Biochemist: How does this 77-residue minibinder sit on its target, a YbaK/aminoacyl-tRNA synthetase-associated domain-containing protein from Lactobacillaceae?

Target: MLEFVSVASHPEYVAPKMLSFLKSHELTDKIQVAQIDPQYADGEKLSETYGVDINQELNCLAFAGKRDGQIRYAAVVVLYGKRVNSGAVLKHAMDATKPSFANLDDVIAMTCMEFGSITPVGLPDDWQVLIDSSVKELDEVIIGGGRVDAKFKTTPQILAQLPHAKFVDQLTK

Starting design: DKAFEEIKKLLSENRGMKSSELFKKLKEKTGGNVKIYLKDDEIIIDLEYKGRKFRVIIDLQTQKMYLKSDKKEVSVR

Structural biologist: Every structure and outcome here is a computed prediction, with no binding measured. The binder's S19 and S20 hydrogen-bond to target D105, while its G16, Q61 and Q63 bond to the target backbone at F115, V84 and C60, respectively. Binder I43, I58 and L60 rest against the target's hydrophobic L104, F115 and F101, and binder K64 forms a salt bridge with target D42.

Biochemist: What happens with S12R and R15L? S12, in the first helix, has no steady target contact, and loop residue R15 lies against target P38 and Q39.

Structural biologist: This variant is expected to be a stronger binder and becomes the running best. L15 keeps both contacts, R12 sits near the like-charged target K45, and binder S75 gains a hydrogen bond to that lysine. Leucine may suit the nonpolar proline ring, though neither mutation can take the credit alone.

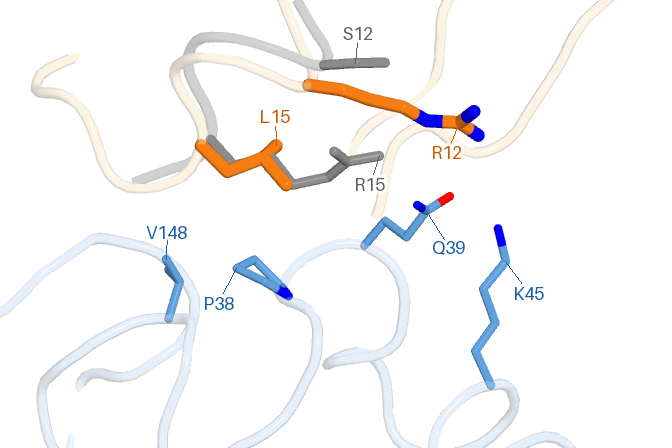
R15L and S12R near target P38, Q39 and K45, with old side chains gray, new ones orange and target residues blue. The close-ups each come from a single predicted structure, whose polar contacts are dashed; the text counts only contacts that most of the models share.

Biochemist: And G16L, at the loop glycine whose backbone bonds to that of target F115?

Structural biologist: A weaker binder is expected. L16 touches target V148, but the backbone bond goes, as do binder L15's contact with target P38 and binder K18's with target I108. Glycine probably permits a loop shape that leucine resists.

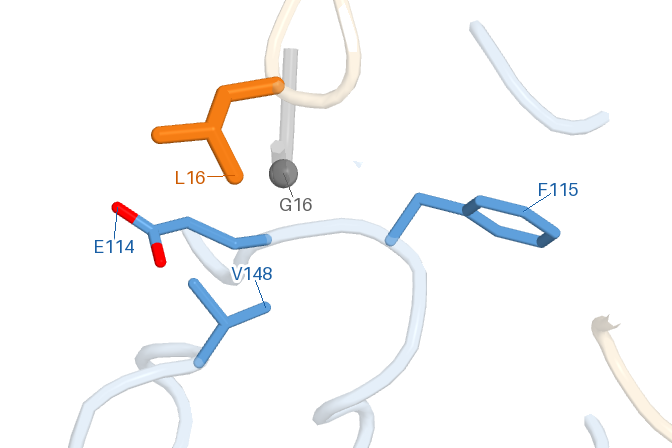
G16L with target E114, F115 and V148.

Biochemist: What about Q63H with R77F? Q63, on the fourth strand, bonds to target C60's backbone and touches L61 and F115. The terminal R77 now lies against target A41 and F115.

Structural biologist: That pair is expected to give a far weaker binder. H63 touches target F115 and I118 without the C60 bond, while F77 meets target A41 and G116. Losing the glutamine's bond could matter, but the two effects are entangled.

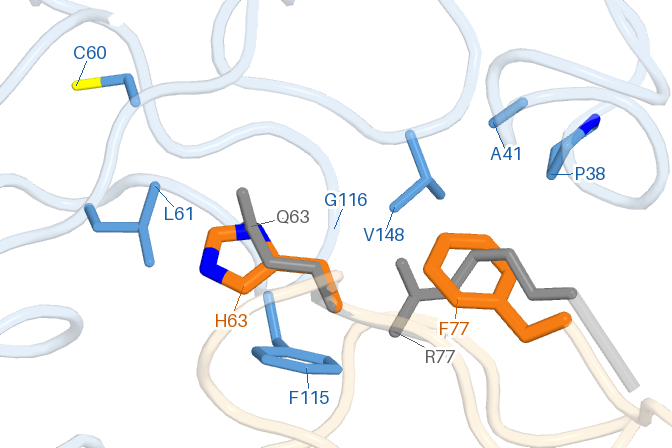
Q63H and R77F with target A41, C60, L61, F115 and G116.

Biochemist: Suppose only that glutamine beside target C60 changes, as Q63Y?

Structural biologist: The expectation is again a far weaker binder. Yet Y63 keeps the C60 bond and touches target L61, F115 and G116, and binder D41 and D59 gain salt bridges to target R83. The contacts don't explain the result; perhaps the bulky ring fits with some strain.

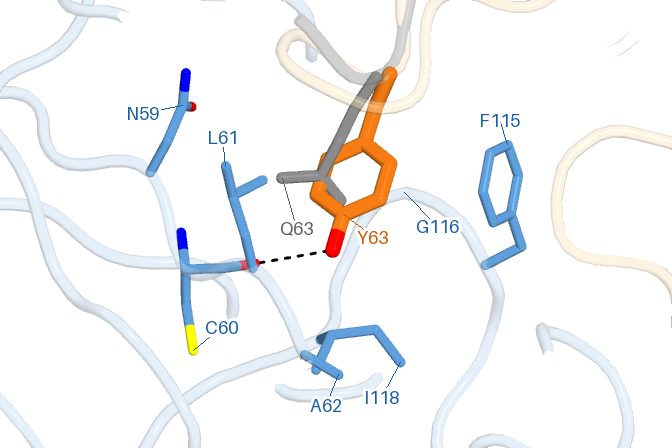
Q63Y among target C60, L61, F115 and G116.

Biochemist: How do I43S, L60A and T62L fare together? Strand residue I43 touches target L104. In a loop, L60 meets target F101, and T62 just grazes target D42, N59 and R83.

Structural biologist: They are expected to make a much weaker binder. No reliable placement emerges, so I can't describe new contacts. Shrinking two hydrophobic side chains plausibly uncovers target L104 and F101, although T62L may contribute.

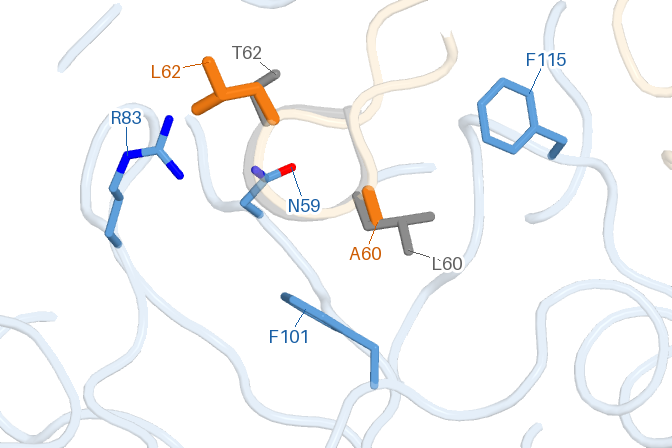
T62L and L60A with target N59, R83 and F101.

Biochemist: Take S20Y, L60K and K64E. S20, in the second helix, bonds to target D105, and L60 touches target F101. K64 now lies against target D42 and pairs with E44.

Structural biologist: This too is expected to be a far weaker binder, and its position on the target is uncertain. Each mutation is suspect: tyrosine replaces a compact hydrogen-bond donor, lysine brings charge to a hydrophobic contact, and glutamate would face two acidic residues.

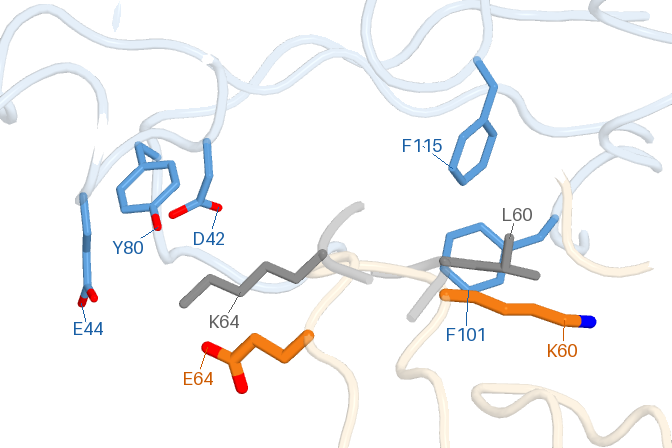
K64E and L60K with target D42, E44 and F101.

Biochemist: What of S19Y with R77Y? S19 bonds to target D105 through both backbone and side chain, and R77 touches target A41 and F115.

Structural biologist: Expect a much weaker binder. Y19 meets target L104 and F115 but retains only the backbone bond to D105. Y77 touches target A41, G116 and V148 and bonds to G116's backbone, while binder G16 loses its bond to target F115. The added packing apparently cannot repay the lost bonds.

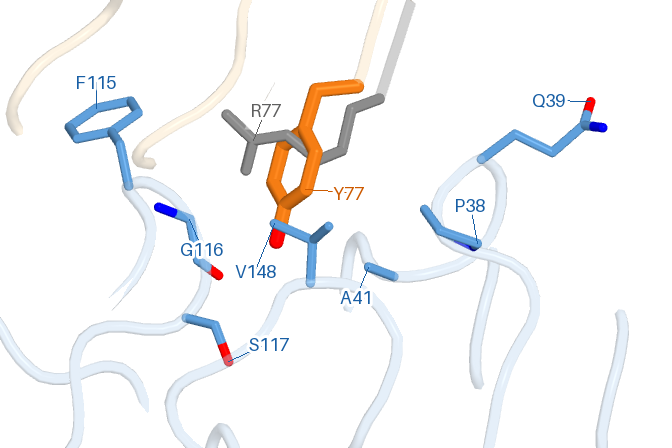
R77Y with target A41, F115, G116 and V148.

Biochemist: And K18R with L60M? Loop residue K18 rests on target D105 and I108, and L60 on target F101.

Structural biologist: The variant is expected to be a weaker binder. R18 shifts along the target helix to I108 and A109, leaving D105, and M60 still touches target F101. Either that shift or methionine's greater flexibility could be the cost, even with charge and hydrophobic character preserved.

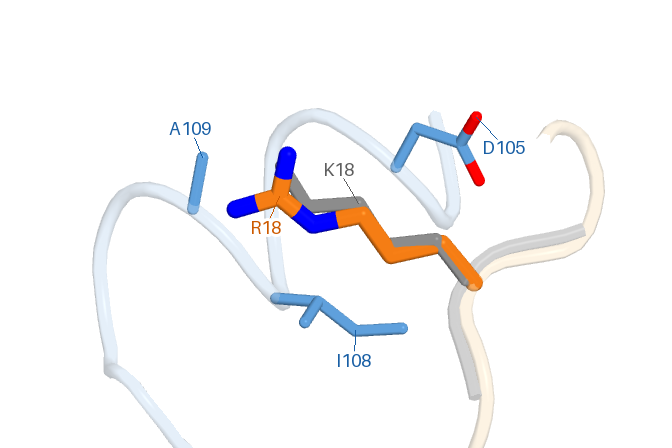
K18R beside target D105, I108 and A109.

Biochemist: What do Q63S and R77N do? Q63 has its contacts with target C60, L61 and F115, and R77 with target A41 and F115.

Structural biologist: Together they are expected to yield a weaker binder. S63 keeps only target F115, probably being too short to reach C60. N77 makes a backbone hydrogen bond to target K45, and binder D59 gains a salt bridge to target R83. This variant alone can't apportion the loss.

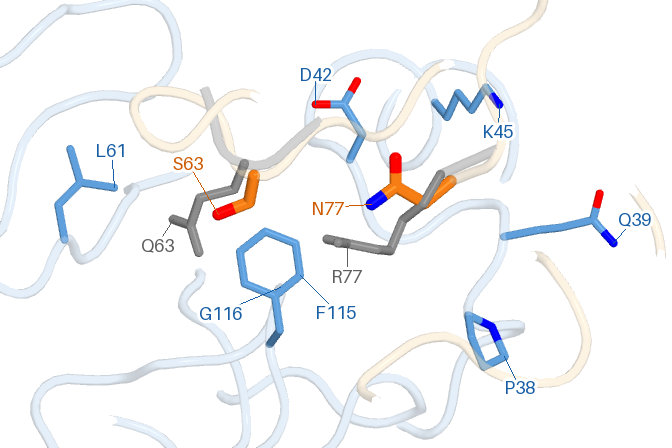
R77N and Q63S with target K45, L61 and F115.

Biochemist: How about Q61K? That loop glutamine lies against target R83 and F101 and bonds to the backbone of V84.

Structural biologist: A far weaker binder is expected, with no dependable pose. Lysine cannot reproduce an amide's ability to both donate and accept hydrogen bonds, and it would put positive charge beside target R83. Either could explain the loss.

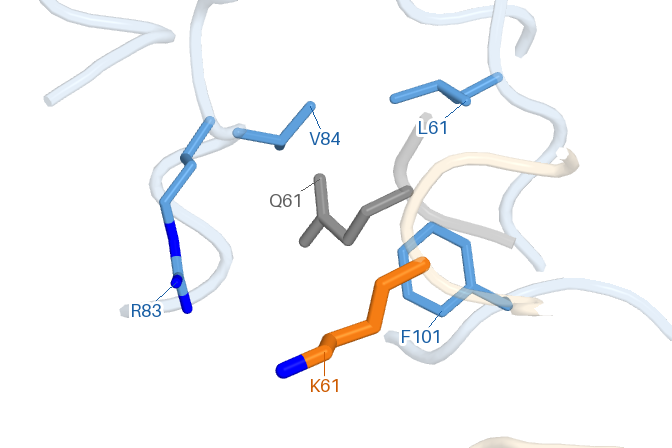
Q61K with target R83, V84 and F101.

Biochemist: And S75E, on the fifth strand, where serine bonds to target K45 through backbone and side chain?

Structural biologist: It is expected to be a much weaker binder. Glutamate might seem a natural partner for lysine, but E75 makes no steady target contact. Binder G16 also loses its bond to target F115, and binder L15 leaves target P38. That suggests the binder sits differently without the small serine.

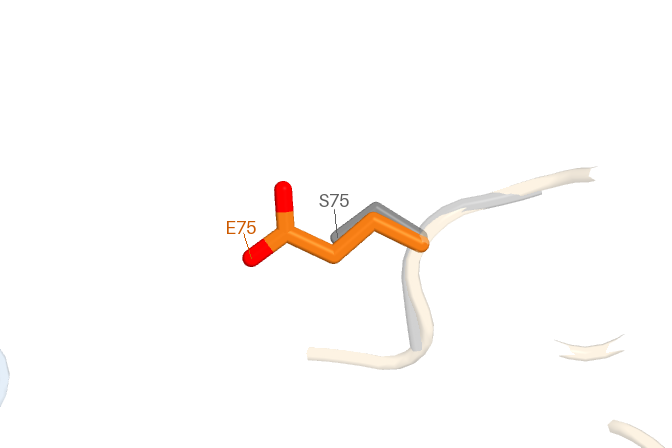
S75E, with the old binder laid onto the new pose and no target residue close enough to draw.

Biochemist: What does R77N do by itself, replacing the arginine against target A41 and F115?

Structural biologist: This one is expected to be a stronger binder, and it becomes the running best. N77 trades those contacts for a backbone hydrogen bond to target K45, which may secure the binder's tail. It also points to Q63S as the liability in the earlier pair.

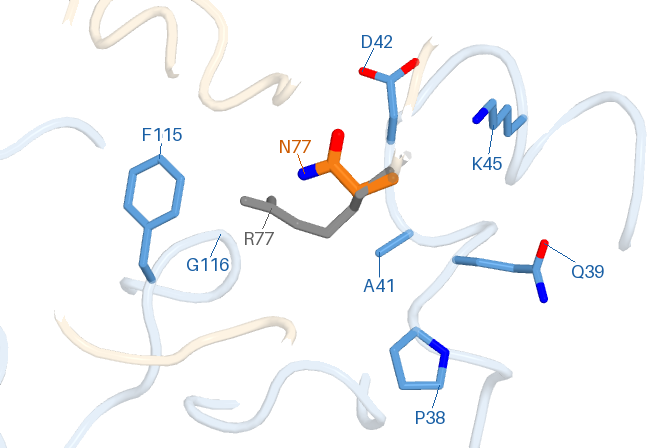
R77N with target A41, K45 and F115.

Biochemist: Consider L15M, Q61A and Q63G. L15 touches target P38 and Q39, while the glutamines bond to the target backbone at V84 and C60.

Structural biologist: The combination is expected to be a far weaker binder, and it cannot be placed with confidence. Removing both amides probably strips away two anchors, and glycine may loosen the strand. The methionine's own effect is unknown.

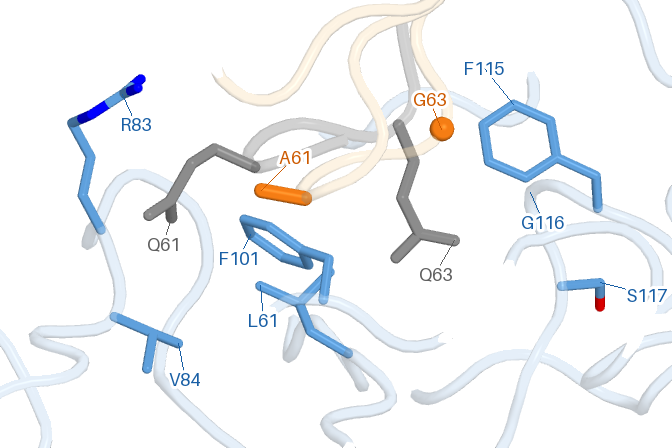
Q61A and Q63G laid onto the earlier design's pose, with target L61, R83, V84, F101 and F115.

Biochemist: What about R12P, at the helical arginine near the like-charged target K45?

Structural biologist: Here the expectation is a much weaker binder. P12 has no steady target contact, and the following loop rearranges: binder N14 meets target P38 and V148, binder L15 moves to target F115, and binder G16 loses its backbone bond. Proline likely distorts the helix, outweighing any relief from repulsion.

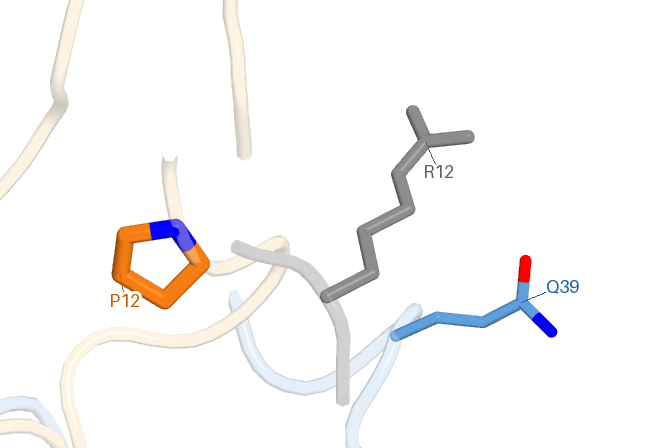
R12P near target Q39.

Biochemist: And E13K in the first helix with M65Q in the fourth strand? Neither original residue steadily touches the target.

Structural biologist: A stronger binder is expected, so both join the running best. Neither new residue makes steady contact either, but binder K64 gains a salt bridge to target E44, and binder S75 a backbone bond to target K45. The effect may be indirect; the contacts don't reveal its route.

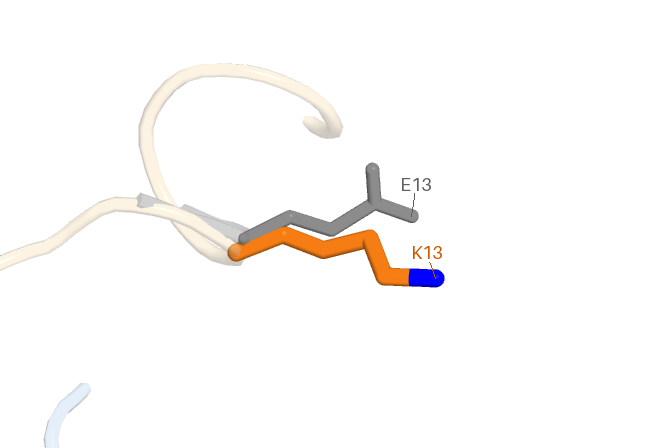
E13K, with no target residue close enough to draw.

Biochemist: How does S19Y fare alone, given the helical serine's backbone and side-chain bonds to target D105?

Structural biologist: It is expected to be a weaker binder. Y19 keeps the backbone bond and touches target L104, but the side-chain bond disappears, and binder Q63 loses contact with target F115. Serine's short hydroxyl seems better placed for the aspartate, consistent with the earlier variant containing S19Y.

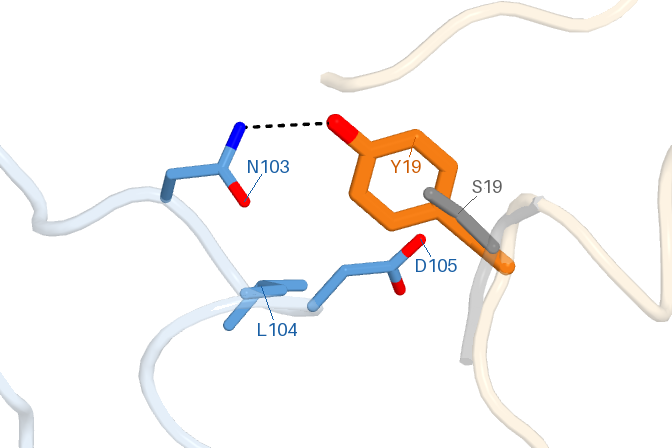
S19Y with target N103, L104 and D105.

Biochemist: What comes of D1S, D41I and I58L? D1 has no steady target contact, loop residue D41 touches target F101, and strand residue I58 touches target F115.

Structural biologist: This variant is expected to be a stronger binder and takes over as the running best. S1 still lacks steady contact, I41 meets target F101, and L58 meets target F115. Binder L60 adds target L104 and binder Q63 adds target G116, although binder L15 loses target Q39 and binder K64 its salt bridge. Isoleucine plausibly suits an aromatic neighbour better than aspartate does, but no variant isolates it.

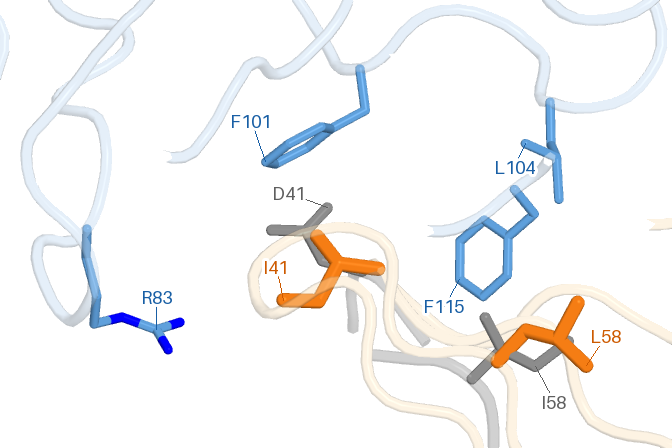
D41I and I58L with target R83, F101, L104 and F115.

Biochemist: Which design is best overall?

Structural biologist: That one, which is expected to be a far stronger binder than the start and has a confidently predicted interface. It carries D1S, S12R, E13K, R15L, D41I, I58L, M65Q and R77N.

Final design: SKAFEEIKKLLRKNLGMKSSELFKKLKEKTGGNVKIYLKDIEIIIDLEYKGRKFRVILDLQTQKQYLKSDKKEVSVN

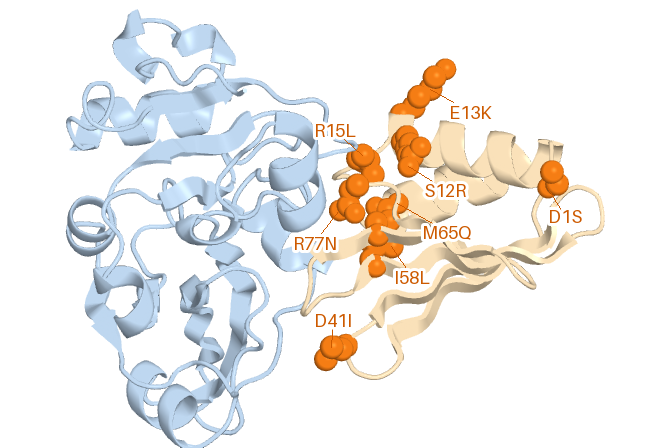
The whole final complex, with the target pale blue, the binder pale orange and side chains that differ from the start as orange spheres.

Biochemist: So what does this target want from a binder?

Structural biologist: The predictions favor closely fitted hydrogen bonds around a hydrophobic patch. On the binder, that means glycine at 16 for the backbone of target F115, serines at 19 and 20 for target D105, and glutamines at 61 and 63 for the backbone of target V84 and C60. Serine at 75 and asparagine at 77 suit target K45.

They also favor aliphatic side chains at binder positions 41, 43, 58 and 60, covering target F101, L104 and F115, and leucine at 15 against target P38. Those preferences, like the one for S20, are less certain because they rest on combined mutations.

The predictions disfavor proline at binder position 12, lysine at 61, glutamate at 75, bulky replacements at 16 or 19, and either rings or shortened side chains at 63. Extra contacts are no guarantee: several variants gain packing or a salt bridge to target R83 and are still expected to be weaker binders.